Q: The target is a Phasin domain-containing protein from Bdellovibrio sp. SKB1291214.

Target sequence: MRFLSFLNSSTLMKNFDNVAMTQLPAVRYMTLADMMHDGLRAVARGALLSAKTGDKAGLEESQTEVKEMSANFKNYIGKLSALDLQTETKSALSGVMPAMQSYIEQSETIVMLANTEGFDAAISKLLTLKKPLRF

Starting minibinder: DDDDDDEEAALSFFARRFRRSGGYDSEFSPRFARRMAILLLLSKLEKEHSSNPSSISSLPEELEPALPFLEDFFDFRDI

Folding the sequences together gives this model.
Amino acid sequence: MRFLSFLNSSTLMKNFDNVAMTQLPAVRYMTLADMMHDGLRAVARGALLSAKTGDKAGLEESQTEVKEMSANFKNYIGKLSALDLQTETKSALSGVMPAMQSYIEQSETIVMLANTEGFDAAISKLLTLKKPLRF
Amino acid sequence: DDDDDDEEAALSFFARRFRRSGGYDSEFSPRFARRMAILLLLSKLEKEHSSNPSSISSLPEELEPALPFLEDFFDFRDI
Repeated sequence: MRFLSFLNSSTLMKNFDNVAMTQLPAVRYMTLADMMHDGLRAVARGALLSAKTGDKAGLEESQTEVKEMSANFKNYIGKLSALDLQTETKSALSGVMPAMQSYIEQSETIVMLANTEGFDAAISKLLTLKKPLRF
Repeated sequence: DDDDDDEEAALSFFARRFRRSGGYDSEFSPRFARRMAILLLLSKLEKEHSSNPSSISSLPEELEPALPFLEDFFDFRDI
């Protein structure tokens, strides 16, 4: 007797729908969100470079880019969280959302400081964020 | 469709940044190539599913999602 002979057509259709309706979109939104995470880092560091080198066009661009990347990051995590995910995945995702929001705020703050206060203020903020844990 | 435009804008941003580094930024090359491969494979699978909903019966291992460990996938301390 084949293992699949215990499955009915309703169960098979649920499995196909789960892959197409949940698993594939979940991988897509996770991949796009990971790209936004790297994008926010690149924009924040680019704003620091622009402030140090006096690149006003780069500084102005960084303000637009950080807003776009932040909005996209929230959007992709939001779409991911709306999927019918397994309980373990939902639990992990609930732990990621506050970390994502904190990362967005840190990136936006660095870009804002680079544009309004200059390189020294922005790099000081970045360095406080990179401090190791203390025991 | 608006989502498709946003995705292309995000990919274009990373492709432009990758080109500015001369394509030799070792910190971004492997991660960028993997993400592009994943997105291209997903587009192919979605087209196949749209044409034949029974064509996809299991998630390919190349797309093995580490969804329960999203924090490990995103390095939130590396800003």

A: Every structure and binding outcome here is a prediction from a modelled interface, not a measurement.

Q: True or false: the swaps R35->K, S57->L and L59->N would cost the binder some binding.

A: True, predicted binding is lost. In the starting binder, R35 forms salt bridges with target D34 and D38, S57 touches target F16, and L59 rests against target Q23 and L24. The variant cannot be placed reliably, and no single swap can be blamed.

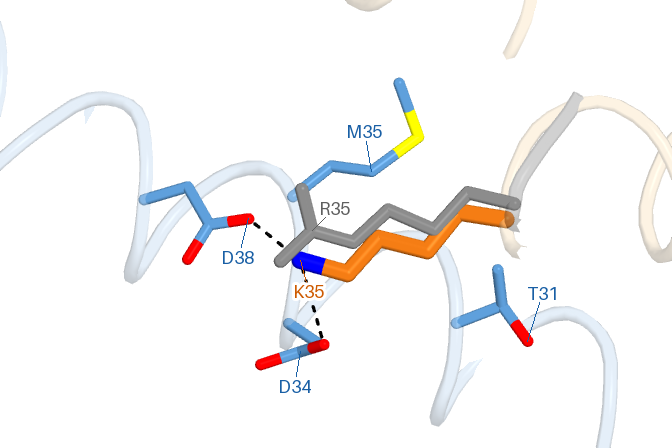
Binder R35->K beside target T31, D34, M35 and D38, with the old side chain gray, the new one orange and target residues blue. Only one of the repeated predictions is pictured each time, with dashes for its possible hydrogen bonds; a bond that most other predictions lack is treated as absent in the text.

Q: Suppose I say R31->Y, S43->G and L45->H would impair recognition of the target. True?

A: True, modelled recognition is impaired. Binder R31 pairs with target D34 and D38, S43 grazes target R28, and L45 meets target L24. Removing a charge, loosening a helix with glycine and making a hydrophobic contact more polar could each hurt, but the variant's placement is too uncertain to tell.

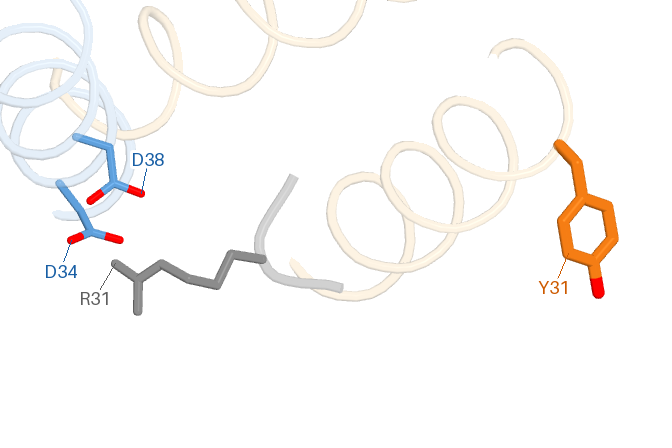
Binder R31->Y near target D34 and D38, with the variant laid onto the earlier design's pose.

Q: Does S43->N undermine what the parent sequence, the best design so far, does well?

A: No, it builds on it, with a large predicted gain. Where serine only grazes target R28, the longer asparagine hydrogen-bonds to it from helix 2. The binder also shifts, bringing its F14 against target M36 while its R35 loses the salt bridge to target D38, so the new bond may be only part of the benefit. This variant becomes the parent sequence.

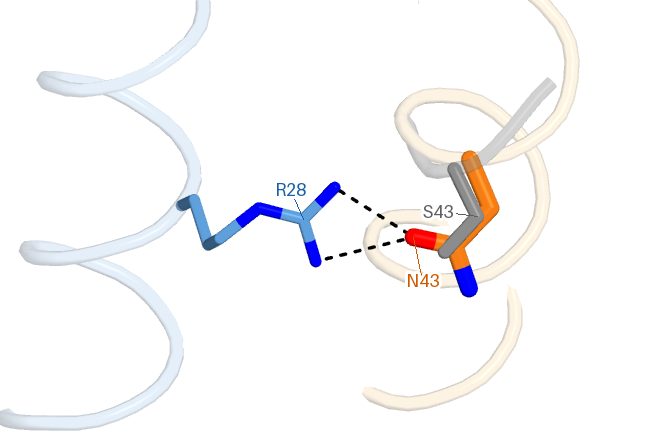
Binder S43->N beside target R28.

Q: Does the variant with F13->Q, E64->D and F73->R outperform the parent sequence?

A: No, it is predicted to underperform badly. Binder F13 lies against target G39, V43, E65 and M69, binder F73 meets target M30, T31 and D34, and binder E64 has no lasting partner. Both aromatic rings go at once and no dependable arrangement emerges, leaving the cause unresolved.

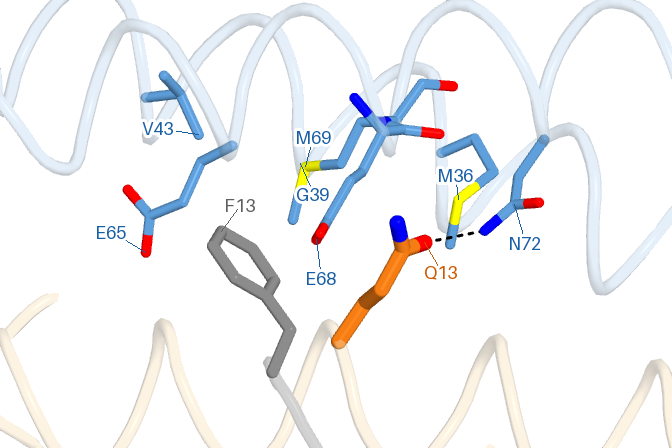
Binder F13->Q among target G39, V43, E65, E68 and M69.

Q: True or false: L42->G with E71->S would cost some binding.

A: True, and the computed loss is large. Binder L42 sits against target V27 and R28, and binder E71 touches target L4. The variant finds no convincing fit. Glycine may empty a hydrophobic contact and destabilize helix 2, though its effect is not isolated.

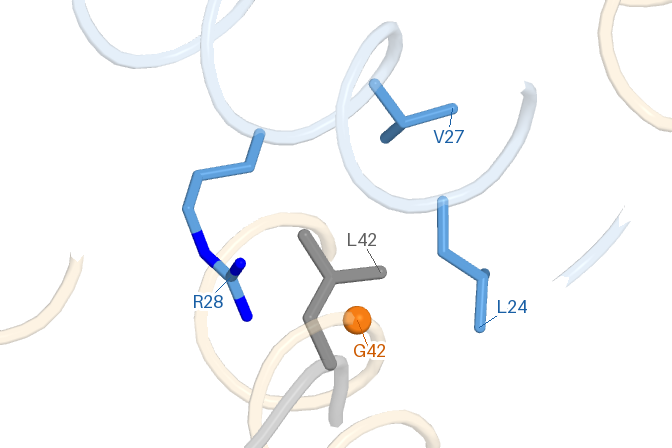
Binder L42->G beside target L24, V27 and R28.

Q: My statement is that S21->R would impair recognition. True?

A: True, predicted recognition suffers. Binder S21, in helix 1, has no consistent partner, and arginine only brushes target G46 and L49. The binder shifts, separating its F14 from target D38 and its L59 from target V19 and L24. Those losses may outweigh the contacts regained along helix 2.

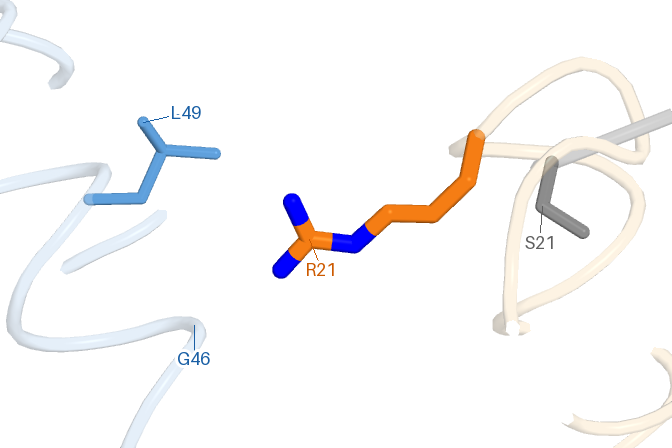
Binder S21->R near target G46 and L49, with the old binder laid onto the new pose.

Q: Do I38->V, F74->L and I79->L undermine the parent sequence?

A: Yes, they weaken its modelled binding. Binder position 38 still touches target T31. At binder position 74, leucine keeps target F3 and V96 but loses the ring's reach to M30, A33, D34, I77 and L80. The terminal leucine gives up target S107 and I110 while gaining R41. Reduced hydrophobic coverage by the tail is a plausible cause.

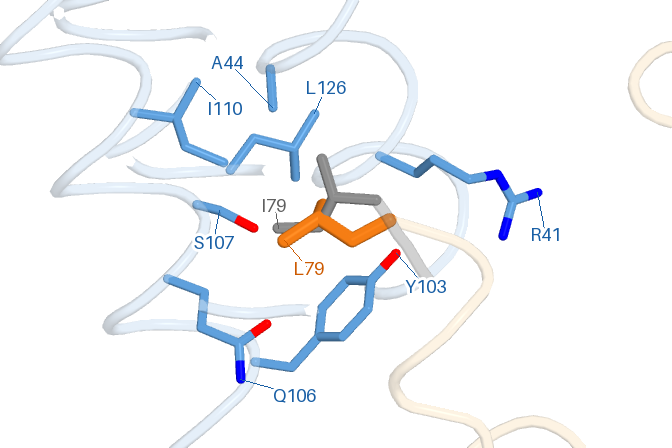
Binder I79->L among target R41, Y103, Q106, S107, I110 and L126.

Q: Does the variant with D6->E, R17->V and L42->V outperform the parent sequence?

A: Yes, it is predicted to outperform. The longer binder E6 reaches a salt bridge with target K79. Binder V17 trades arginine's salt bridge to target E65 for packing against V43, E65 and M69, a partly hydrophobic patch that seems suited to valine. Binder V42 keeps target V27 and R28 and adds L24 as the binder repositions. All three swaps carry forward, their separate contributions unknown.

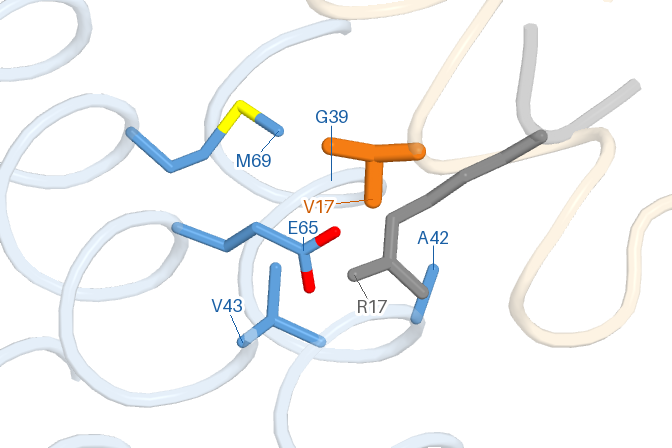
Binder R17->V near target A42, V43, E65 and M69, with the old binder laid onto the new pose.

Q: True or false: V17->K, S21->H and V42->N would cost some binding.

A: True, predicted binding drops sharply. The binder's valines give way to a charge facing target V43 and M69 and an amide facing target L24 and V27, while histidine adds bulk by target A42. Polar groups probably suit these patches poorly, although there is no trustworthy placement to confirm it.

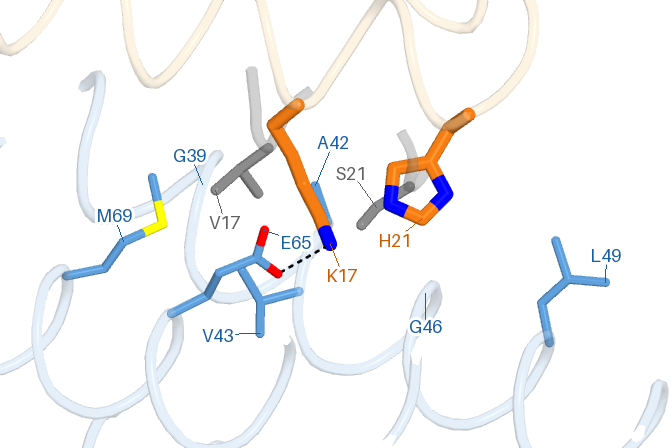
Binder V17->K and S21->H near target A42, V43, G46, E65 and M69.

Q: Here is a claim: E6->P with F73->Y would impair recognition. True?

A: True, computed recognition is greatly impaired. Proline removes the salt bridge to target K79 and may disturb helix 1, where binder D3 also loses that partner. In the tail, tyrosine keeps target D34 but loses V96 and the target's own F73. Either swap could be responsible.

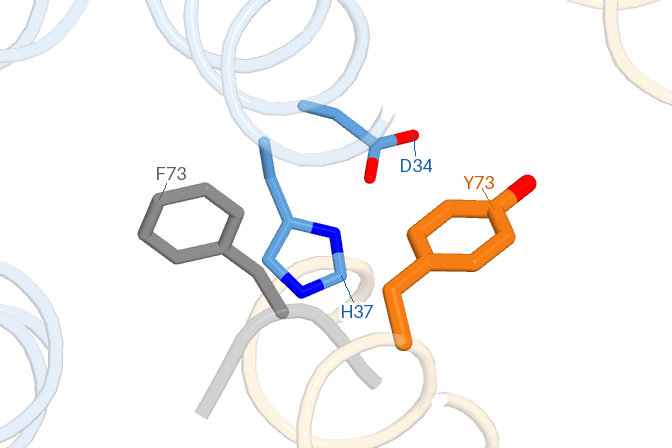
Binder F73->Y near target D34 and H37, with the old binder laid onto the new pose.

Q: Do N43->Y, S54->E and F69->Y undermine the parent sequence?

A: Yes, severely, according to the prediction. Binder N43 hydrogen-bonds to target R28, binder S54 touches target F16, and binder F69 makes no persistent contact. The variant's contacts are uncertain. Losing the helpful asparagine is a reasonable suspect, but the other swaps may contribute.

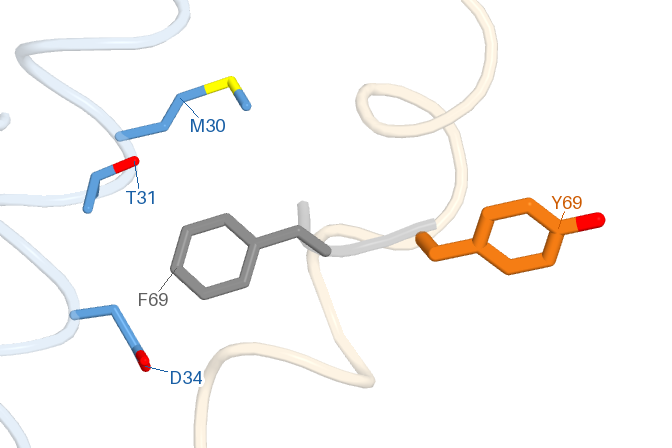
Binder F69->Y with target M30, T31 and D34, the variant laid onto the earlier design's pose.

Q: Does the F73->R variant outperform the parent sequence?

A: No, they are predicted to perform alike. The binder's phenylalanine contacts target D34, F73 and V96, whereas arginine lies along target M30 and forms a salt bridge with D34. Charge pairing appears to compensate for the lost ring. The swap is not kept.

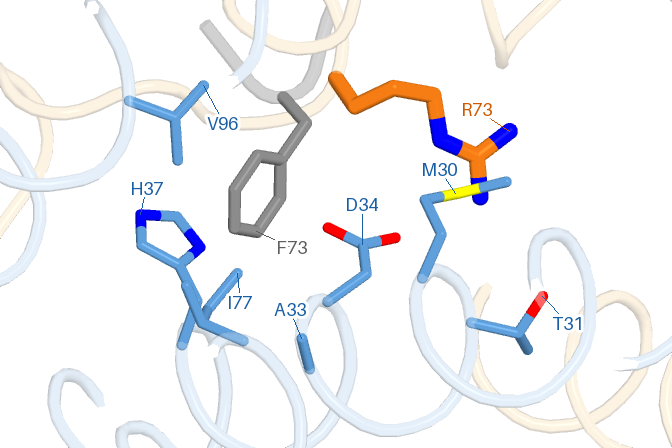
Binder F73->R among target M30, D34, H37 and V96.

Q: True or false: R35->Y would cost some binding.

A: True, much of the predicted binding is lost. Binder R35 runs along target T31, D34 and M35, pairing with the charge of D34. With tyrosine, no reliable complex emerges. A broad, rigid ring may be a poor match for this part of helix 2.

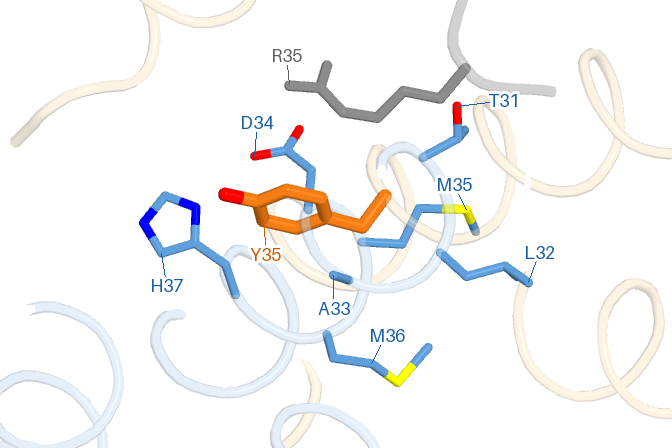
Binder R35->Y near target T31, D34 and M35, with the variant laid onto the earlier design's pose.

Q: Suppose I say L39->V would impair recognition. True?

A: True, modelled recognition weakens. Binder L39, in helix 2, spans target R28, T31 and L32, while valine reaches only T31 and L32. Leucine's extra length probably matters, and valine is also less favorable in helices.

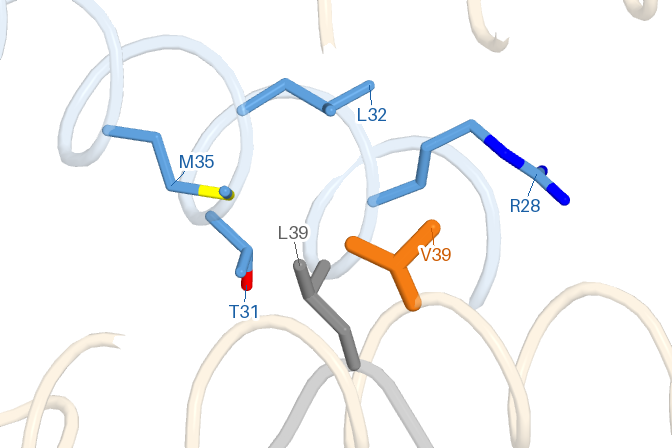
Binder L39->V beside target R28, T31, L32 and M35.

Q: Does I56->A undermine what the parent sequence does well?

A: No, predicted binding keeps pace. Binder I56, in helix 3, leans on target V19. Alanine just skims target F16, which binder S54 and S57 no longer touch. These contacts appear to contribute little, and the parent sequence stays unchanged.

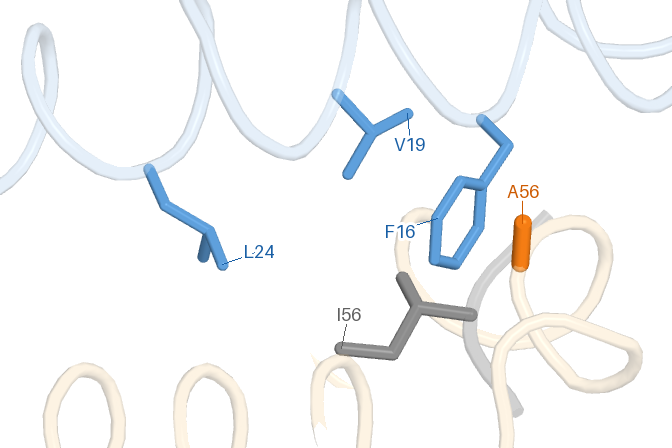
Binder I56->A near target F16, V19 and L24.

Q: Does the variant with F13->Q and R35->S outperform the parent sequence?

A: Yes, its computed binding is better. Binder Q13 replaces the ring's packing against target E65, E68 and M69 with a hydrogen bond to E68, plausibly suiting that acidic surface. Binder S35 keeps target M35 but gives up the salt bridge to D34, which suggests that pairing is dispensable. Neither swap earns the credit alone, and both carry forward.

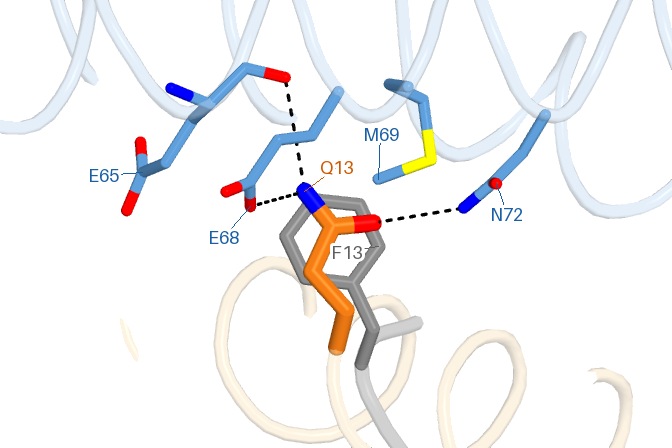
Binder F13->Q beside target E65, E68, M69 and N72.

Q: True or false: S21->K, E46->V and I56->N would cost some binding.

A: True, the expected loss is large. Binder S21 sits against target A42, binder E46 pairs with target R28, and binder I56 hardly reaches target A20. Valine cannot keep the salt bridge, and lysine resembles the unfavorable arginine at binder position 21. Both explanations are tentative, since the variant has no well-defined placement.

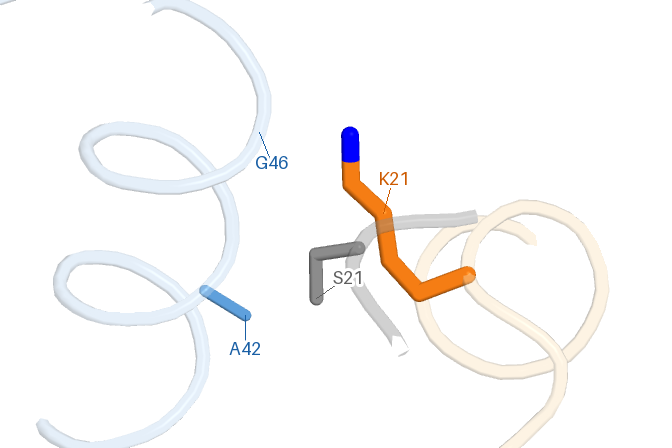
Binder S21->K near target A42 and G46.

Q: My claim is that M36->E, I56->A and F74->L would impair recognition. True?

A: True, predicted recognition is far poorer. Binder E36 loses methionine's faint contact with target M35, binder A56 meets target F16, and binder position 74 moves from target V96 to H37 and F73. Helix 1 also loses contacts with target K79 and L32. I56->A is neutral alone in an earlier parent sequence, so suspicion leans toward the other swaps.

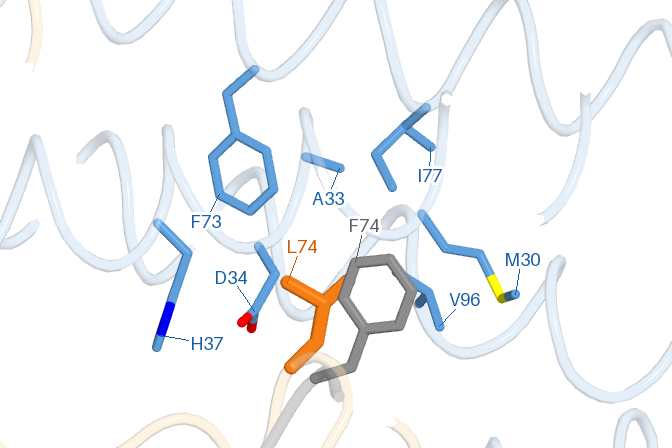
Binder F74->L among target M30, D34, H37, F73 and V96.

Q: Do S35->Y, F73->M and R77->S undermine the parent sequence?

A: Yes, modelled binding falls steeply. Binder Y35 adds hydrogen bonds to target D34 and D38, and binder M73 keeps target M30 and D34. However, binder position 77 loses its backbone hydrogen bonds to target H37 and Y103, and helix 1 loses contacts with target K79 and L32. The local gains apparently cannot offset the wider losses.

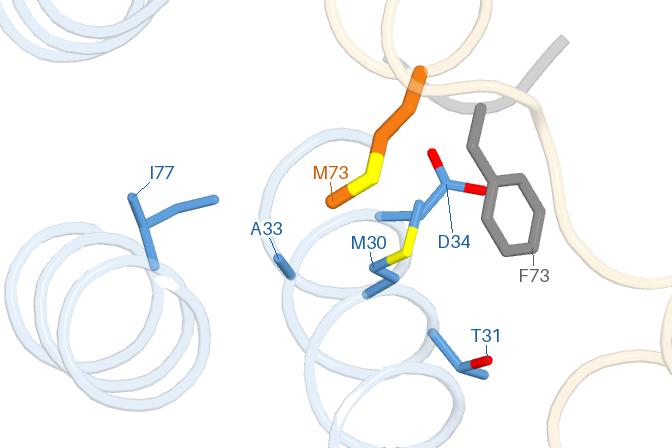
Binder F73->M near target M30, T31, A33, D34 and I77.

Q: Which design comes out best overall?

A: The one carrying D6->E, F13->Q, R17->V, R35->S, L42->V and S43->N. Its interface is confidently modelled, and its predicted binding is far better than the starting binder's.

Final sequence: DDDDDEEEAALSQFARVFRRSGGYDSEFSPRFARSMAILLLVNKLEKEHSSNPSSISSLPEELEPALPFLEDFFDFRDI

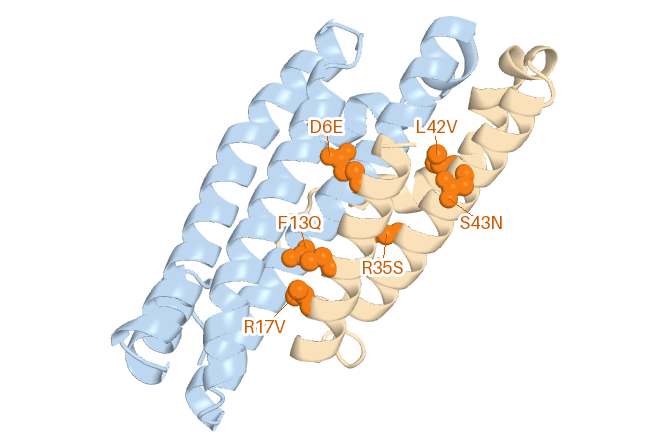
The whole final complex, with the target pale blue, the binder pale orange and side chains that differ from the start as orange spheres.

Q: What does this target want from a binder?

A: The predictions favor aliphatic side chains on helix 2 against target L24, V27, T31 and L32, particularly binder L39 and V42. Beside them, target R28 takes polar partners: binder E7, E46 and N43, the only swap shown to help by itself.

On helix 1, they favor acidic binder D3 and E6 by target K79, hydrophobic binder L11 and F14 by target M35, binder Q13 bonding to target E68, and binder V17 by target V43 and M69. Binder R31 pairs with target D34 and D38, while binder position 35 can be small. In the tail, binder F74, F76 and I79 cover a hydrophobic surface including target V96, Y103 and L126, and binder R77 adds backbone hydrogen bonds. Binder positions 56 and 73 tolerate alanine and arginine, respectively.

In the binder, the predictions argue against tyrosine at 35, arginine at 21 and valine at 39. With less certainty, because these swaps come in groups, they also disfavor proline at 6, lysine at 17, glycine or asparagine at 42, leucine at 74, and removing the partners of target R28.